# Replacements in a minibinder against an Actinoalloteichus iron-sulfur cluster biosynthesis protein

Target: MLAVTDAAAEAINDLRNAEGQPDTSGLRFDVDSENEEGAALAVSLCSEPDQEDQVVGSGPGARVFLSPGAVDYLRDKVLDVQPDEDGEMAFALLDQQT

Starting binder: RRLLFKLRRAKKGRRLAYPFIPNEGVEITEESYIIVDDDGVWYVYVVYDENGNEIYETKYPIEQ

All structures and binding outcomes described here came from computation, not measurement.

## P to V at position 19

Replacing P with V at position 19 was predicted to stabilize binding. This strand position kept its backbone hydrogen bond to target L41, while its packing moved from target L41 and V43 to L93. Valine suits a strand better than proline, which may explain the gain. The variant became the current lead.

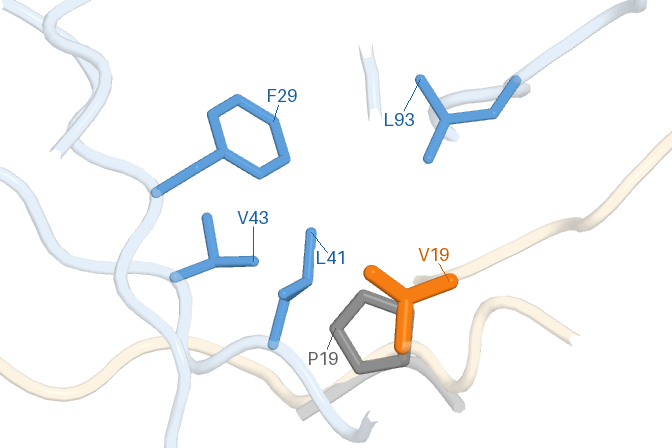
P to V at position 19, with the old side chain gray, the new one orange, and target F29, L41, V43 and L93 blue. In every panel, a dashed line is a polar contact in that particular model; the description keeps to bonds found in a majority of the models.

## Y to M at position 56

With Y to M at position 56, the modelled complex was about as tight as the current lead's. Methionine lost the hydrogen bond to target D32 but still rested against A40, suggesting that the bond was dispensable. The replacement was not kept.

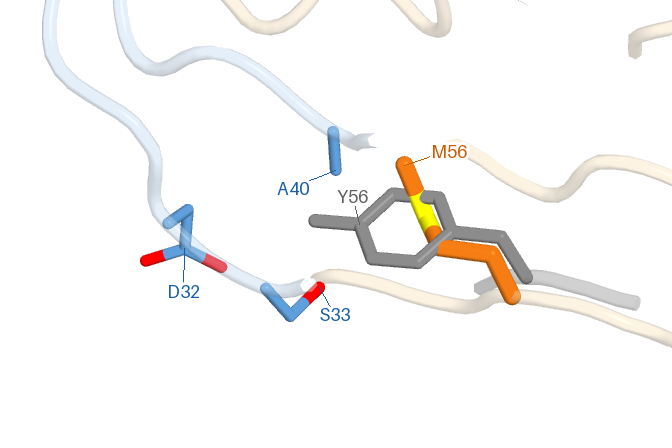
Y to M at position 56, near target D32, S33 and A40.

## F to D at position 20

Predicted affinity after F to D at position 20 turned out lower. The ring had covered target E37 through A40, where a loop meets a strand, whereas aspartate only grazed A39 and A40. Lost packing probably mattered, perhaps along with repulsion from target E37. F20 stayed.

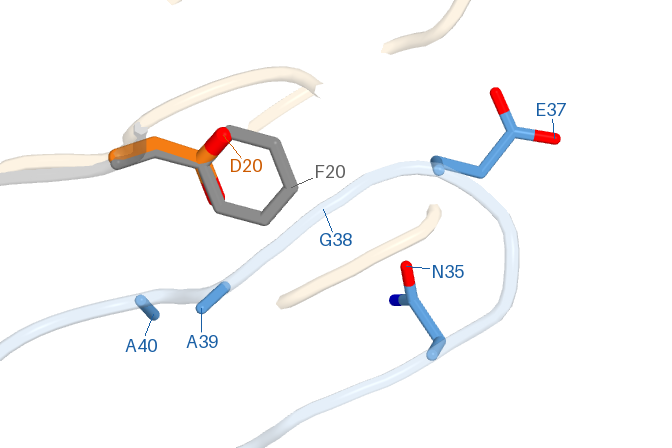
F to D at position 20, beside target N35 and E37 through A40.

## V to L at position 19

Between the current lead and the variant with V to L at position 19, neither was predicted to bind better. Leucine added packing against target F29 and L41, but binder F5 lost contact with target L93, so the effects may have cancelled. V19 remained.

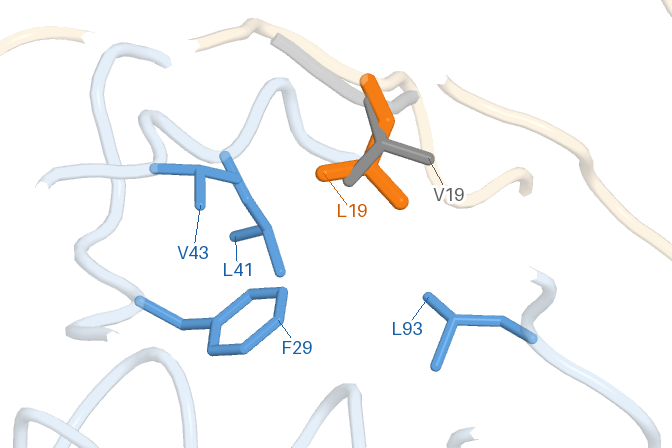
V to L at position 19, among target F29, L41, V43 and L93.

## L to Y at position 16 and N to R at position 23

My reading of the prediction for L to Y at position 16 with N to R at position 23: probably no real difference. Binder Y16 still touched target S44 but lost L45 and the backbone bond to V43. In the binder's loop, R23 added a hydrogen bond to target N35's backbone and contact with G38. Neither replacement was adopted.

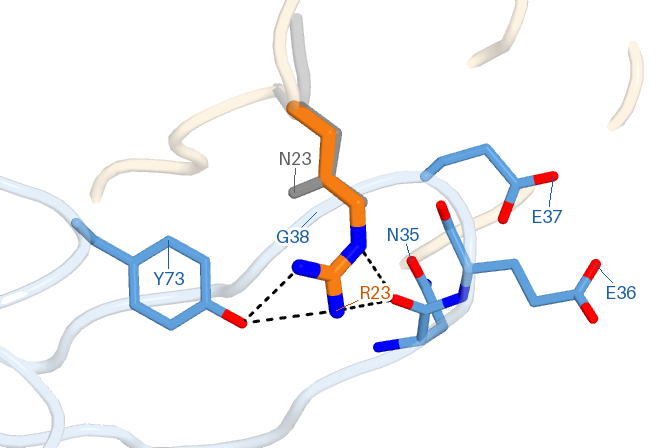
N to R at position 23, with target N35 through G38 and Y73.

## R to V at position 15, F to Y at position 20 and I to S at position 55

The computed verdict on R to V at position 15, F to Y at position 20 and I to S at position 55 was neutral. Binder V15 lost a hydrogen bond to target S44. Binder Y20 gained hydrogen bonds to target N35 and G38, while binder S55 traded packing against target E37 for a hydrogen bond. The individual effects could not be separated, and the current lead stood.

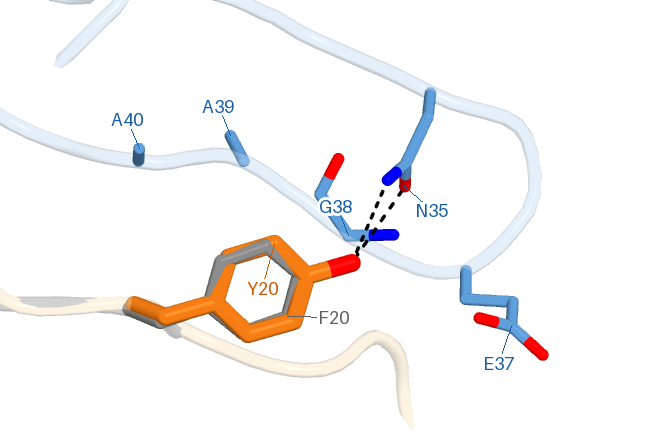
F to Y at position 20, beside target N35 and E37 through A40.

## A to L at position 17

The variant with A to L at position 17 was predicted to bind less tightly. This strand residue kept its backbone bond to target V43 but no longer nestled against it. Leucine may have been too bulky to fit where alanine's methyl group had sat, and A17 was retained.

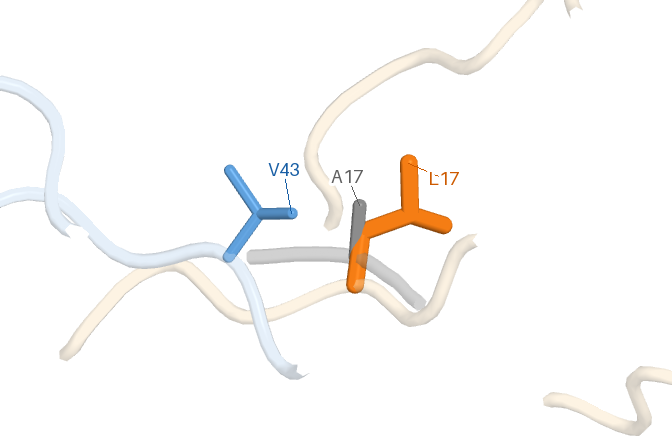
A to L at position 17, opposite target V43.

## L to F at position 4 and K to R at position 6

Computed affinity rose after L to F at position 4 and K to R at position 6. On the binder's first strand, F4 kept contact with target D84 and A92 and spread onto Q82, P83 and A90. Binder R6 kept the salt bridge to target D84, lost the one to E88, and hydrogen-bonded to M89's backbone. Either the broader ring or the new bond could have helped. Both replacements entered the current lead.

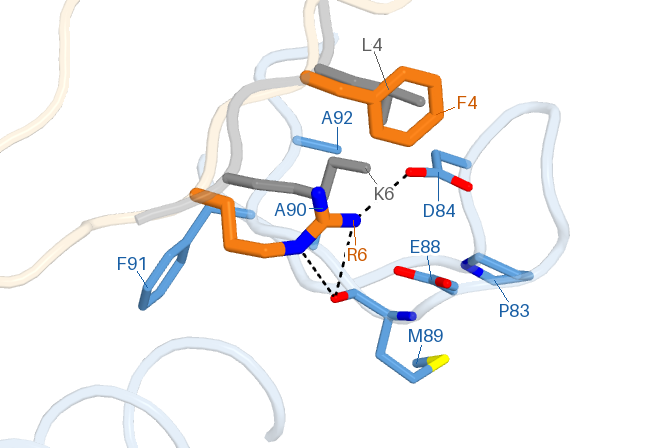
L to F at position 4 and K to R at position 6, with target P83, D84 and E88 through A92.

## F to M at position 5, L to S at position 7 and Y to H at position 56

Against a variant with F to M at position 5, L to S at position 7 and Y to H at position 56, the current lead was by far the better predicted binder. Binder F5 and L7 had covered a hydrophobic patch including target L27, F29, V43, L79, F91 and L93, which flexible methionine and small, polar serine abandoned. Binder L3 lost its backbone bond to target L93, and binder H56 lacked the bond to target D32. Losing that last bond had been tolerated earlier, so the uncovered patch seemed the likelier cause. The variant was dropped.

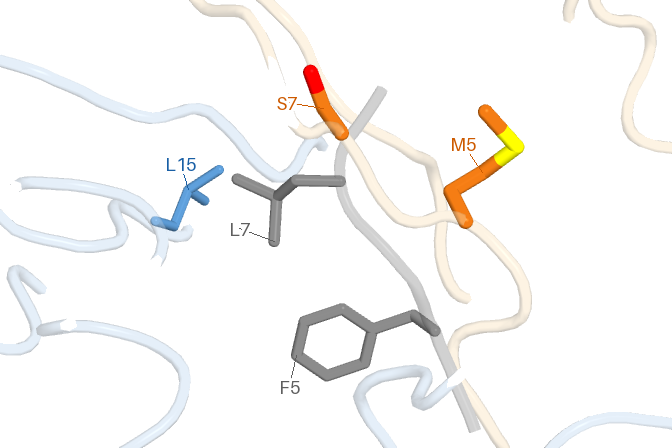
F to M at position 5 and L to S at position 7 near target L15, with the old binder overlaid on the new pose.

## I to N at position 55 and Y to N at position 56

I read the prediction for I to N at position 55 with Y to N at position 56 as a large loss in affinity. These strand residues had leaned on target E37 and A40 and hydrogen-bonded to N35 and D32. Neither asparagine made lasting contact, suggesting that this region needed nonpolar bulk to stay seated. Both original residues remained.

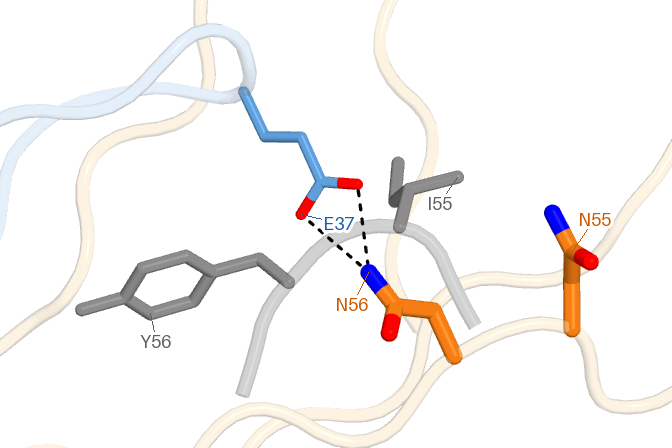
I to N at position 55 and Y to N at position 56 near target E37, with the old binder overlaid on the new pose.

## R to K at position 15, F to A at position 20 and V to A at position 26

Together, R to K at position 15, F to A at position 20 and V to A at position 26 were predicted to destabilize binding. Binder K15 kept the salt bridge to target E19 but lost its hold on L45, while binder A26 still touched target E37. Binder A20 merely brushed target A39 and A40. That echoed the aspartate variant, although the missing ring's effect was not isolated here. None was kept.

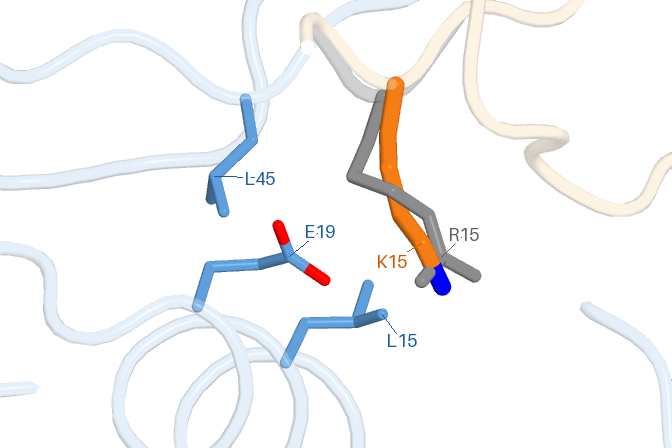
R to K at position 15, near target L15, E19 and L45.

## N to F at position 23

The complex with N to F at position 23 was modelled as about equally tight. Phenylalanine kept the backbone bond to target E37 and added packing against E36, G38 and Y73, but gave up a hydrogen bond to E36's backbone. The exchange appeared even, and the current lead was unchanged.

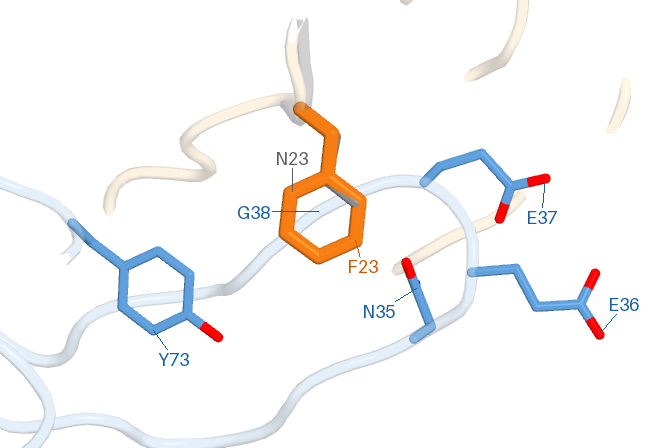
N to F at position 23, with target N35 through G38 and Y73.

## L to A at position 7, F to M at position 20 and V to R at position 26

Expected affinity fell after L to A at position 7, F to M at position 20 and V to R at position 26. Binder A7 touched target L15 instead of L27, V43, S44 and F91, and binder M20 kept most of the ring's contacts but missed target N35. A new salt bridge from binder R26 to target E37 apparently could not offset the thinner packing. The variant was set aside.

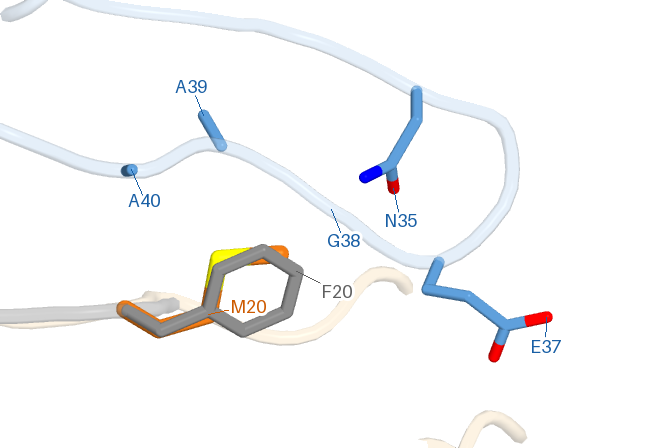
F to M at position 20, beside target N35 and E37 through A40.

## I to V at position 21

Neither the current lead nor the variant with I to V at position 21 emerged as the better predicted binder. Valine, also branched and suited to strands, preserved the backbone bond to target A39 and the contact with L41. I21 stayed.

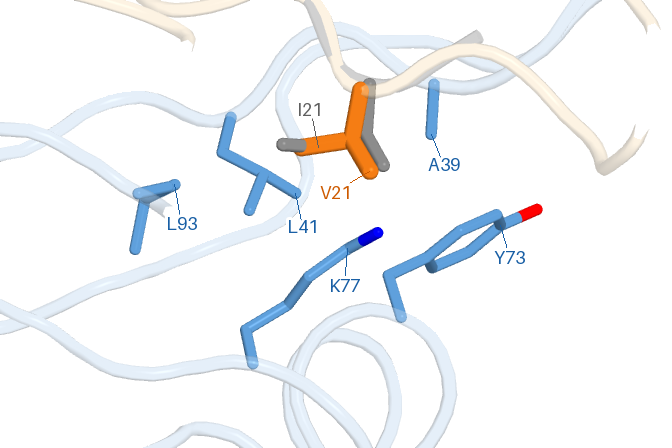
I to V at position 21, near target A39, L41, Y73, K77 and L93.

## R to Q at position 1, R to L at position 15 and N to F at position 23

My reading of the prediction for R to Q at position 1, R to L at position 15 and N to F at position 23: probably a gain in affinity. Binder position 1 remained at the fringe of the interface. Binder L15 settled against target A42, giving up the E19 salt bridge, while binder R14 took over the backbone bond to target L45. Binder F23 again reached target Y73. That replacement had been neutral alone, so position 15 or the combination plausibly mattered. All three joined the current lead.

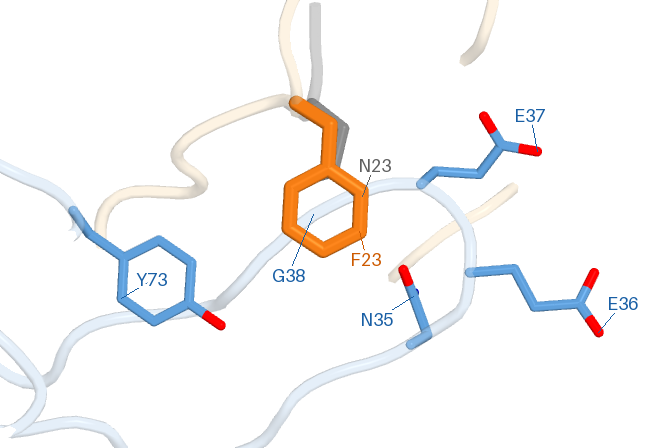
N to F at position 23 in this variant, with target N35 through G38 and Y73.

## S to E at position 32

The computed verdict on S to E at position 32 was destabilizing for binding. Neither residue at this strand position engaged the target consistently. Binder L3 and R14 lost packing against target L93 and L45, respectively, but the contacts offered no direct explanation. S32 was retained.

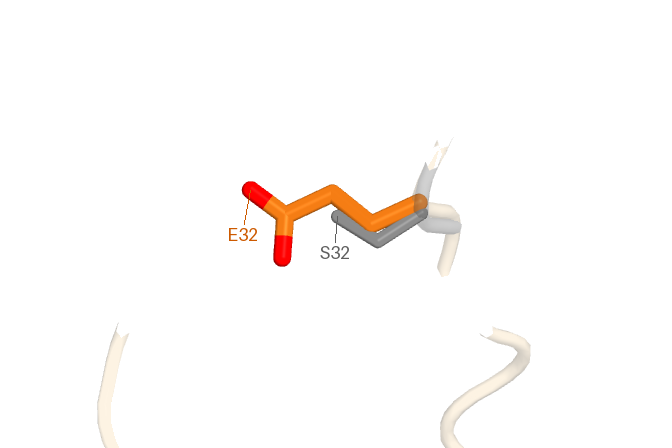
S to E at position 32, with no target residue close enough to draw.

## F to Y at position 20

With F to Y at position 20 alone, the complex was predicted to be less tight. Tyrosine kept the ring's contacts and added hydrogen bonds to target N35 and G38's backbone, while binder L3 lost packing against target L93. The new bonds may not have repaid the cost of stripping water from the hydroxyl, a cost that other differences could have masked in the earlier neutral variant. F20 stayed.

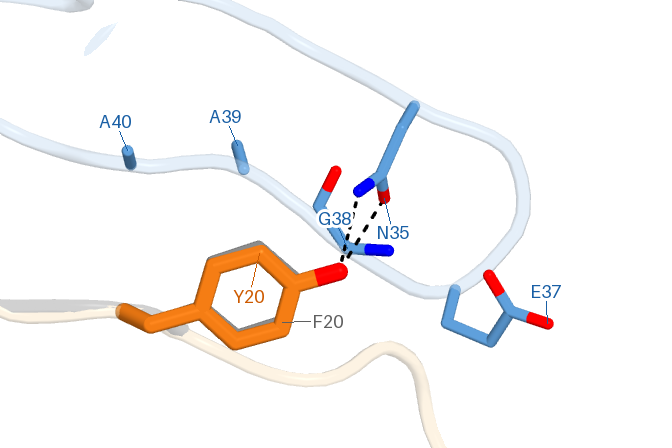
F to Y at position 20 alone, beside target N35 and E37 through A40.

## The final design and what the target wants

The best design carried Q1, F4, R6, L15, V19 and F23. It was predicted to bind far better than the starting binder, with a confidently modelled interface.

Final binder: QRLFFRLRRAKKGRLLAYVFIPFEGVEITEESYIIVDDDGVWYVYVVYDENGNEIYETKYPIEQ

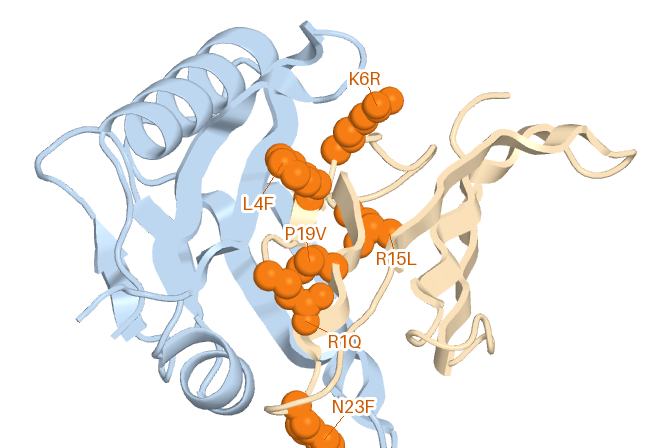
The final complex, with the target pale blue, the binder pale orange and side chains that differ from the start as orange spheres.

The predictions favored a binder that paired backbones with two target strands: binder positions 3 and 5 with target L93 and F91, and binder positions 14 to 21 with target L45 back to A39. Along the longer stretch, they favored small alanine at position 17, an aliphatic residue over proline at 19, and phenylalanine at 20. Either isoleucine or valine served at 21.

Hydrophobic packing appeared central. The combined replacements pointed toward large nonpolar side chains at binder positions 5 and 7, around target F91, and some bulk across binder positions 55 and 56. Binder F4 with R6, which paired with target D84, was favored as a set, as was L15 with Q1 and F23.

The predictions disfavored enlarging position 17, making position 20 small or polar, stripping the hydrophobic anchors, and placing glutamate at 32. Extra hydrogen bonds or salt bridges did not reliably improve predicted binding.